The target was a bacterial biotin/lipoyl attachment domain, with this sequence: MTTEVNLPQFGMGMTEGTVLAWFKNEGDAVTEDEEIAEIEAEKTTVVVVAPATGLLSKILVQPEETVPVFTALALIEGD

The starting design was a 68-residue minibinder: SLSLEEQSRRAAFRNIVRFARKEYRENGTFDPEDFKNSPAGKLFDYYFDEFIQDEELLRRLREKVKAA

Backbone model:
Amino acid sequence: MTTEVNLPQFGMGMTEGTVLAWFKNEGDAVTEDEEIAEIEAEKTTVVVVAPATGLLSKILVQPEETVPVFTALALIEGD
Amino acid sequence: SLSLEEQSRRAAFRNIVRFARKEYRENGTFDPEDFKNSPAGKLFDYYFDEFIQDEELLRRLREKVKAA
């Protein structure tokens, strides 16, 4: 099963975010709720967590890229 | 199988704990009202009020802050 890691929307004023860094690489195992990336939103640095346990199979958004909220940042392959 | 809203809620809680721990480390306490008025608190406006108005969630937040 493929699960998208989507850019969260934390508040009404947040429309986009910029990936600052990934803490994981493609091919790494990740666990649900594990911190996997750091982003900047509204001049605040926050983290994105894994929504599921599995293999981080693809990173779709690279550091320094800015994307709208809910954009798929990465894919996790479970099961 | 988490909805986008549920994913956002979980990520928000993790981040709020991170900021609250920082505030606790710097000030010796965590005051929800001070956090609410901070830049970080304003970013999480969908979720912070929910977490502090739910007695169980607020208790969980305070415990995680102290455990750091």
């Amino acid at each position: 099963m493929t699960t998208e890691v989507n850019l969260p929307q934390f508040g009404m004023g947040m429309t986009e975010g910029t990936v600052l860094a990934w803490f994981k690489n493609e091919g790494d195992a990740v666990t649900e709720d594990e911190e996997i990336a750091e982003i900047e939103a509204e001049k605040t640095t926050v983290v994105v967590v894994a929504p599921a346990t599995g293999l981080l199979s693809k990173i779709l958004v690279q550091p320094e890229e800015t994307v709208p909220v809910f954009t798929a940042l990465a894919l996790i392959e479970g099961d | 199988s988490l909805s986008l809203e549920e994913q956002s809620r979980r990520a928000a809680f993790r981040n709020i704990v991170r900021f609250a721990r920082k505030e606790y480390r710097e000030n010796g306490t965590f005051d929800p009202e001070d956090f609410k008025n901070s830049p970080a608190g304003k970013l999480f406006d969908y979720y912070f009020d929910e977490f502090i108005q739910d007695e169980e969630l607020l208790r969980r937040l305070r415990e995680k802050v102290k455990a750091a």

The site ran across the target's strands and loops. The binder's first helix reached from the target's Asn6, Pro8 and Phe70, past the acidic Glu32, Asp33 and Glu35, to a strand carrying Thr44 through Val49. The binder's third helix and the loop after it met the target loop running from Gln9 to Met14, which includes Phe10. All structures and binding effects described here were computed, not measured. Each variant was made from the best design so far, called the parent, and compared with it.

The first swap was L4I, in the binder's first helix, where Leu4 rested on the target's Asn6 and Phe70. The variant was predicted to be about as good a binder as the parent, and it was not kept. Ile4 only grazed Asn6, and the binder's Ser8 and Ala11 lost contacts with the target's Gln9 and Pro8, respectively. Leucine's packing here seemed to contribute little.

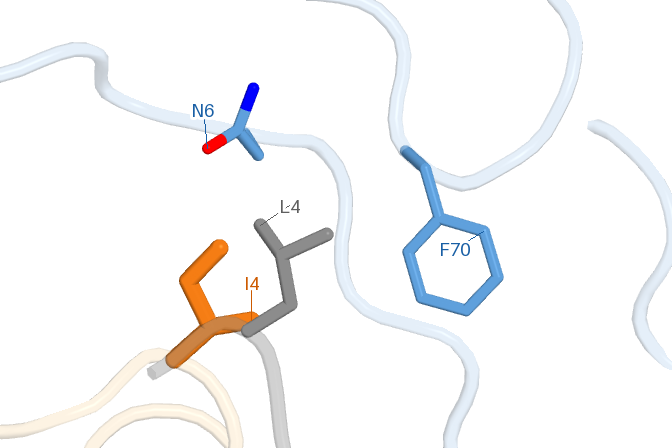
L4I beside the target's Asn6 and Phe70, with the old side chain in gray, the new one in orange and target residues in blue. Throughout, dashed lines are the polar contacts of just the one model drawn; a bond that most other predictions lack is treated as absent in the text.

L43Y and F44D changed the third helix together. Leu43 had nestled among the target's Phe10, Met14, Glu42 and Thr44, with a backbone hydrogen bond to Gly11, while Phe44 lay against Phe10 and Val46. The variant's affinity was estimated to be far lower than the parent's. It could not be placed on the target with confidence, so there were no new contacts to interpret. Burying aspartate on a greasy patch is usually costly, and tyrosine may have been too large, but either swap could have been responsible.

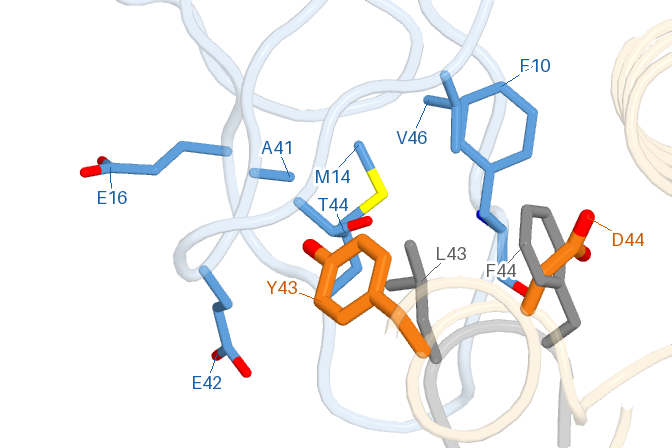
L43Y and F44D, with target residues including Phe10, Met14, Glu42, Thr44 and Val46.

D45W replaced a loop aspartate that hydrogen-bonded to the backbone of the target's Met12. Introducing it decreased the predicted affinity. Trp45 found no lasting contact, and the binder's Ala12 lost the target's Phe10 while its Phe19 lost Thr44 and Val46. A small polar residue apparently suited this exposed backbone better than a bulky ring.

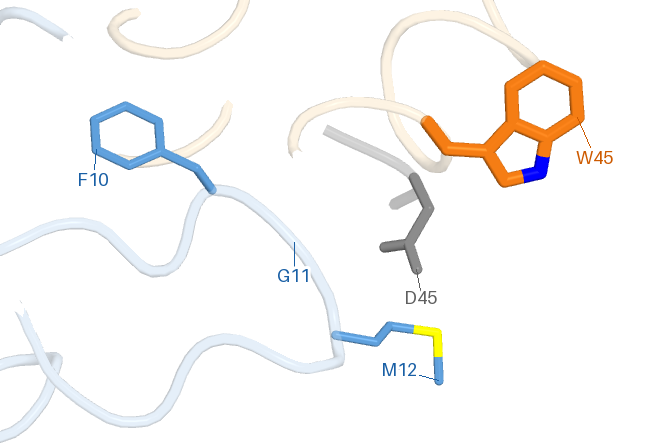
D45W beside the target's Phe10, Gly11 and Met12.

N15F was paired with L43F. In the first helix, Asn15 had touched the target's Val46 and hydrogen-bonded to the backbone of Val47, and Leu43 sat beside the target's Phe10 and Met14. Together, the changes lowered the binder's computed affinity. Phe15 touched only the target's Thr44, while Phe43 kept leucine's packing partners and added Ala41 but lacked the bond to Gly11. Contacts also shifted around the binder's N-terminus. The extra hydrophobic surface probably did not repay the lost hydrogen bonds, though neither swap was tested alone.

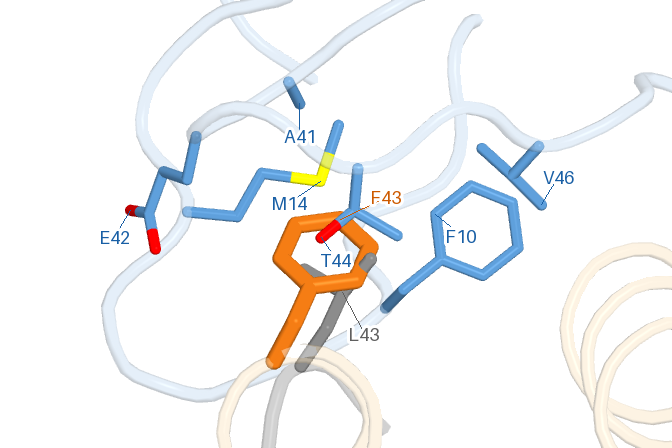
L43F among the target's Phe10, Met14, Ala41, Glu42 and Thr44.

R14V came with Y47F. Arg14, in the first helix, had formed a salt bridge with the target's Glu35, bonded to the backbone of Asp33 and leaned on Val49. Tyr47, in the loop, lay against the target's Phe10. The pair was predicted to leave the binder holding the target more tightly, and this variant became the parent. Val14 kept only the Val49 contact, and Phe47 stayed on Phe10. Exposed salt bridges often earn little because water competes for both charges, so compact nonpolar packing may have served better. The gain could also have come from dropping the tyrosine hydroxyl.

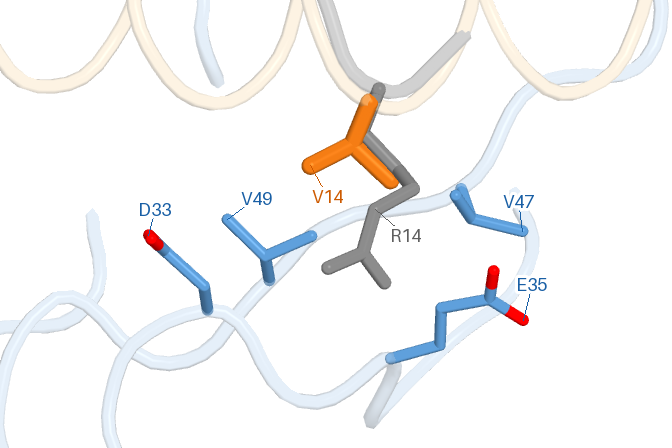
R14V near the target's Asp33, Glu35, Val47 and Val49.

V14A and Y46D followed. Val14 touched the target's Val49, and the loop residue Tyr46 lay along Gln9 through Met12, sharing a backbone hydrogen bond with Phe10. This variant was modelled as a worse binder than the parent. Ala14 scarcely reached Val49, Asp46 only brushed Gly11 and Met12, and the binder's Asp45 lost its bond to Met12. Both swaps removed packing surface, which likely explained the decline.

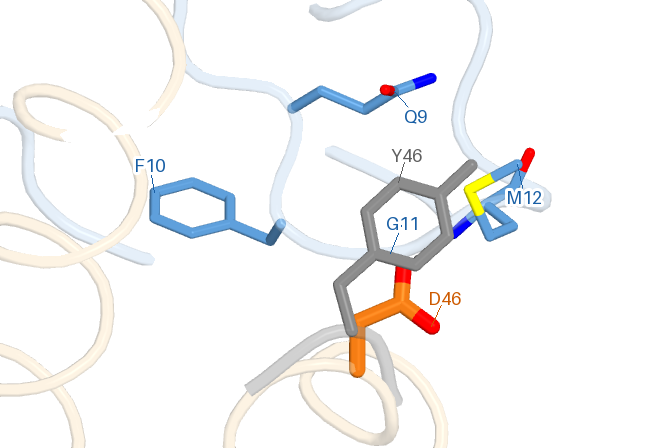
Y46D beside the target's Gln9, Phe10, Gly11 and Met12.

Q7I altered the first helix. In this parent, Gln7 hydrogen-bonded to the target's backbone at Glu4 and Asn6 and to the Asn6 side chain, and it also touched Pro51. The variant's estimated affinity fell far below the parent's. Ile7 made no steady contact, and packing on the target's Pro8, Phe10 and Met14 thinned elsewhere. Glutamine's amide can both donate and accept hydrogen bonds, so it had probably anchored the helix to the target's strand in a way no hydrocarbon could.

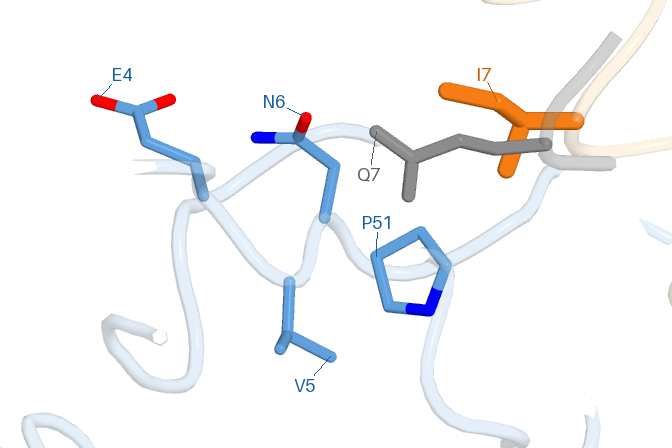
Q7I near the target's Glu4, Val5, Asn6 and Pro51.

L2Q was combined with F47L. Leu2, just ahead of the first helix, rested on the target's Pro51, and Phe47 on its Phe10. Introducing the pair sharply decreased predicted affinity. Gln2 bonded to the Pro51 backbone and Leu47 still touched Phe10, but the neighboring Tyr46 lost both its packing on the target's Gln9 and its backbone bond to Phe10. A ring at position 47 may have helped to seat the binder's loop, although L2Q could have contributed to the loss.

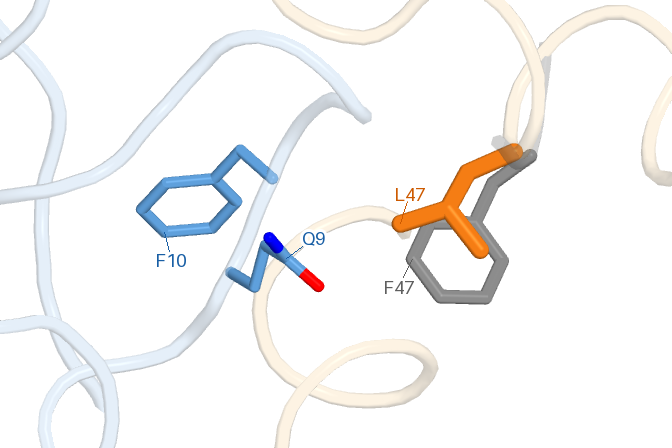
F47L beside the target's Gln9 and Phe10.

R18K exchanged one basic residue for another in the first helix, where Arg18 lay on the target's Glu35 and Val47 and formed a salt bridge with Glu35. The change did not appreciably alter computed affinity, and the parent stayed. Lys18 reproduced those contacts, suggesting that either long, positively charged side chain would do.

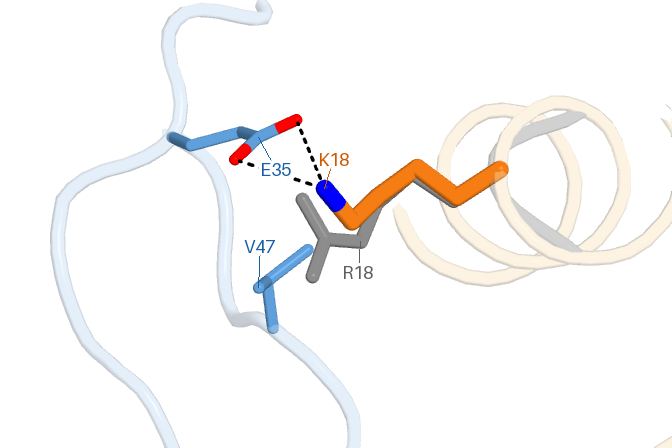
R18K beside the target's Glu35 and Val47.

L2R put a charge in place of the leucine resting on the target's Pro51. By the predictions, it left the binder holding on about as tightly, and it was not adopted. Arg2 retained the Pro51 contact and added salt bridges to the target's Glu32 and Asp33. As with position 14, pairing charges with this acidic patch brought no evident advantage, perhaps because it was so open to water.

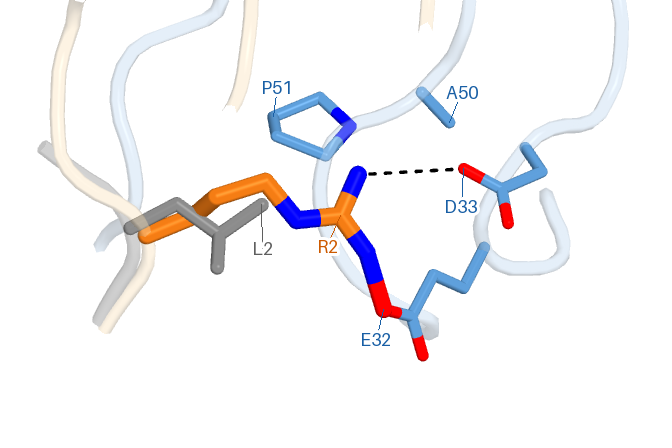
L2R near the target's Glu32, Asp33, Ala50 and Pro51.

L4M and F19Y both fell in the first helix. Leu4 touched the target's Asn6 and Phe70, and Phe19 covered Thr44 and Val46. The variant was predicted to be a poorer binder than the parent. Met4 kept leucine's partners, whereas Tyr19 gave up Val46 and bonded to the target's Thr45 backbone. The binder's Ala12, Asp45 and Tyr46 also lost contacts with the target loop. Satisfying the new hydroxyl may have pulled the ring off its nonpolar seat, but the swaps were not separated.

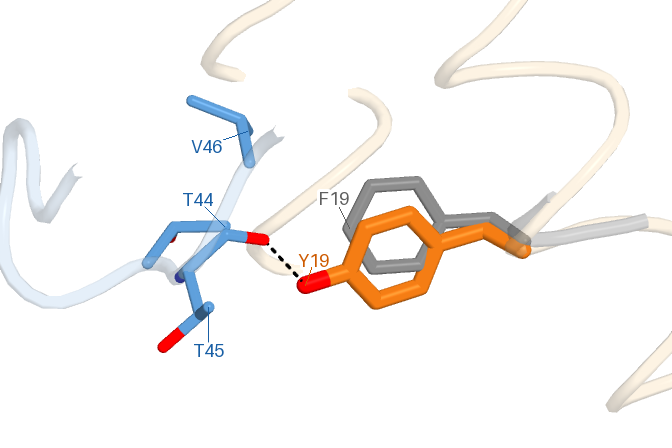
F19Y beside the target's Thr44, Thr45 and Val46.

L4P was tried with S38T. Leu4 lay on the target's Asn6 and Phe70 at the start of the first helix, while Ser38, in a loop, had no regular contact with the target. The variant's affinity was estimated to exceed the parent's, so both swaps were carried forward. Pro4 touched the same residues as leucine, Thr38 stayed off the interface, and the binder's Gln7 gained packing against Asn6. Proline fits well in a helix's first turn and may have steadied this end, though an indirect effect of Thr38 was also possible.

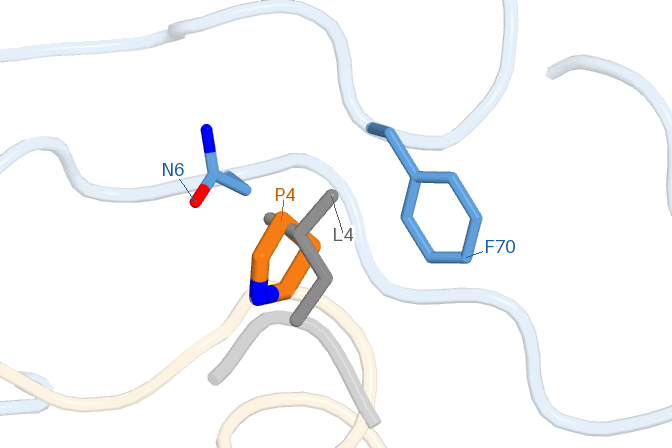
L4P beside the target's Asn6 and Phe70.

S8D changed a small first-helix residue that sat on the target's Pro8 and hydrogen-bonded to the backbone of Gln9. Introducing it greatly decreased predicted affinity. Asp8 still touched Pro8 but lacked the bond. The binder's Pro4 also came away from Asn6 and Phe70, and its Gln7 lost the bond to Glu4. Serine's hydroxyl can donate a hydrogen bond and a carboxylate cannot, so a charge in this close fit probably displaced the helix end.

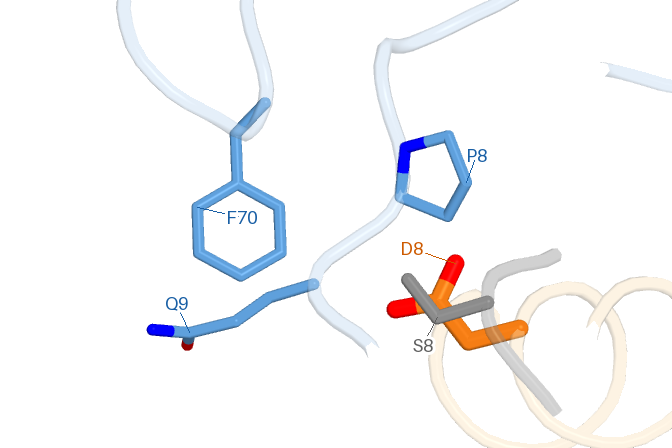
S8D near the target's Pro8, Gln9 and Phe70.

P4L restored the original leucine in place of the proline on the target's Asn6 and Phe70. It came with K36L, at a second-helix position that made no steady target contact. These changes reduced the binder's computed affinity. Leu4 touched the same partners and Leu36 touched none, but the binder's Gln7 lost its packing on Asn6, and Asp45 lost a backbone bond it had made to Phe10. This fitted a benefit from proline, although once again a second swap clouded the comparison.

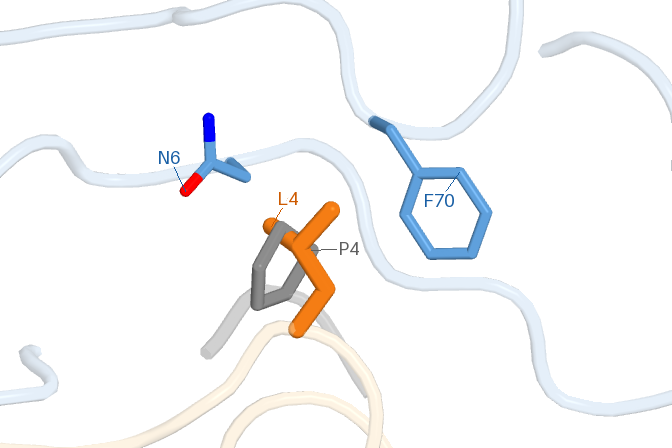
P4L beside the target's Asn6 and Phe70.

Y46S and F47W changed the binder's loop, where Tyr46 stretched along the target's Gln9 to Met12 and Phe47 met Phe10. The pair was expected to leave the binder holding the target less tightly. Trp47 stayed on Phe10 and added a bond to the Gln9 backbone, but Ser46 merely grazed Met12, and the binder's Leu43 lost its hold on Gly11 and Met14. The larger ring at 47 apparently did not make up for the missing one at 46.

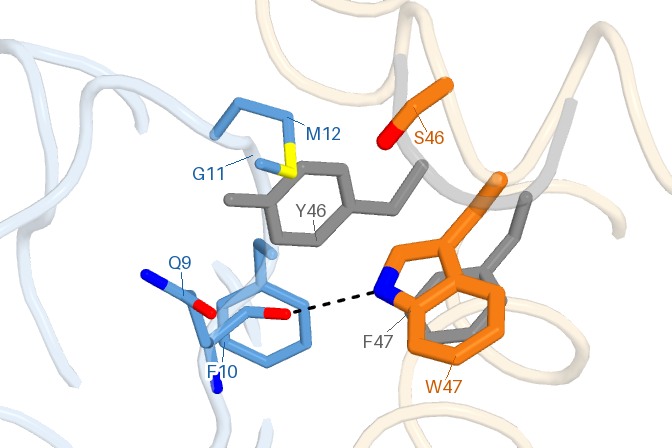
Y46S and F47W beside the target's Gln9, Phe10, Gly11 and Met12.

Y46L and F47G replaced the same two rings lying against the target's Phe10 loop. This variant was predicted to be a much worse binder than the parent. Leu46 reached only Gly11 and Met12, and Gly47 made no lasting contact, so neither held Phe10. Glycine removes a side chain and frees the backbone, which probably loosened the binder's loop as well as uncovering the target's ring.

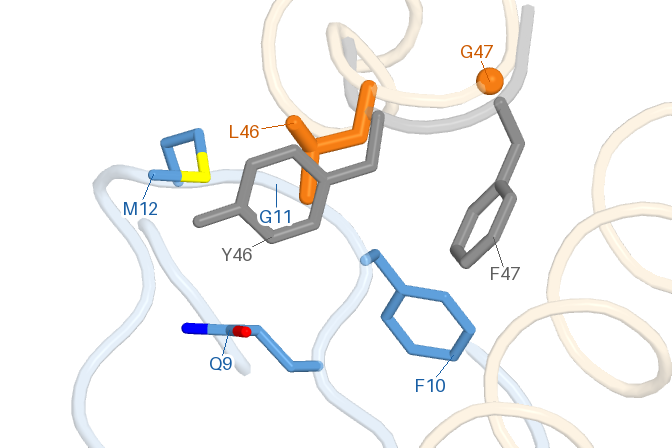
Y46L and F47G beside the target's Gln9, Phe10, Gly11 and Met12.

Q7D was then paired with Y46L, this time with Phe47 in place. Gln7 had hydrogen-bonded to the target's Glu4 and Asn6 and touched Pro51, and Tyr46 had covered Gln9 through Met12. The estimated affinity was lower than the parent's. Leu46 kept all of tyrosine's contacts, whereas Asp7 just brushed Pro51, and the binder's Leu2, Pro4 and Asp45 each lost a contact. The pattern pointed toward position 7, since aspartate is shorter than glutamine and has no amide to donate bonds, but it did not clear Leu46.

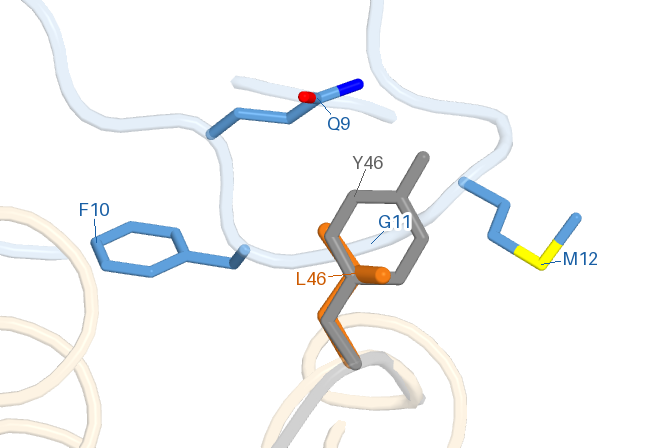
Y46L beside the target's Gln9, Phe10, Gly11 and Met12.

F48L lay in the fourth helix, where Phe48 had no steady contact with the target. Introducing it increased predicted affinity, and the variant became the parent. Leu48 did not engage the target either, so the contacts did not explain the gain. A change in the binder's own packing, just behind the loop, was one possibility.

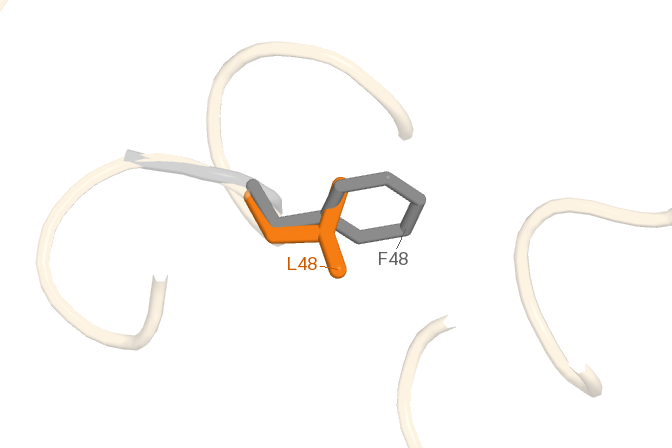
F48L, with no target residue close enough to be drawn.

S8E revisited the serine that sat on the target's Pro8 and bonded to the Gln9 backbone. The change lowered the binder's computed affinity. Glu8 kept the Pro8 contact without the bond, while the binder's Leu2 left Pro51 and its Pro4 left Asn6 and Phe70. Like aspartate, glutamate probably disturbed the helix end by putting a larger, charged group where a small hydrogen-bond donor had fitted.

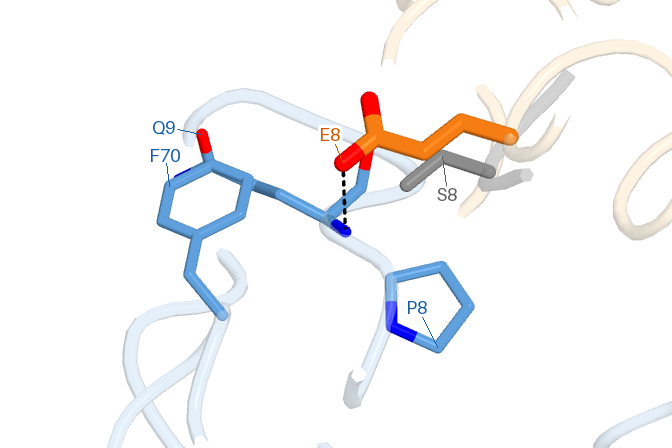
S8E near the target's Pro8, Gln9 and Phe70.

The best design overall carried L4P, R14V, S38T, Y47F and F48L. It was predicted to bind far better than the starting design, and its interface was modelled with confidence. Its sequence was: SLSPEEQSRRAAFVNIVRFARKEYRENGTFDPEDFKNTPAGKLFDYFLDEFIQDEELLRRLREKVKAA

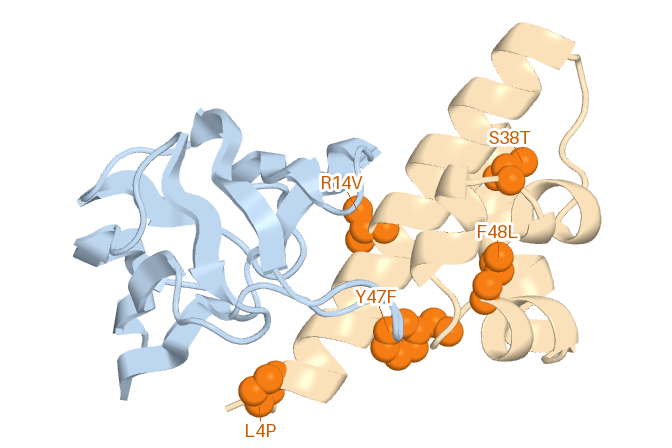
The whole final complex, with the target in pale blue, the binder in pale orange and the side chains that differ from the start as orange spheres.

The predictions favored a binder that combined precise hydrogen bonds to the target's backbone with a hydrophobic grip on its Phe10. The clearest polar needs were glutamine at binder position 7, facing the target's Glu4 and Asn6, and serine at 8, facing Pro8 and Gln9. Asp45 was also worth keeping and, on less direct evidence, so was Asn15. Around the target's Phe10, the favored set was Leu43, Phe44, a large side chain such as tyrosine at 46, and an aromatic ring at 47, though these were changed only in pairs. Valine at 14 and phenylalanine at 19 suited the target's valines, and position 18 accepted arginine or lysine opposite Glu35. Proline appeared to suit the helix start, and leucine was preferred to phenylalanine at 48, off the interface.

The predictions argued against acids at 8, isoleucine at 7 and tryptophan at 45. With the caution due to paired swaps, they also argued against acids at 7, 44 and 46, larger rings at 43, and small residues at 46 or 47. Extra salt bridges to the target's Glu32 and Asp33 offered no predicted gain.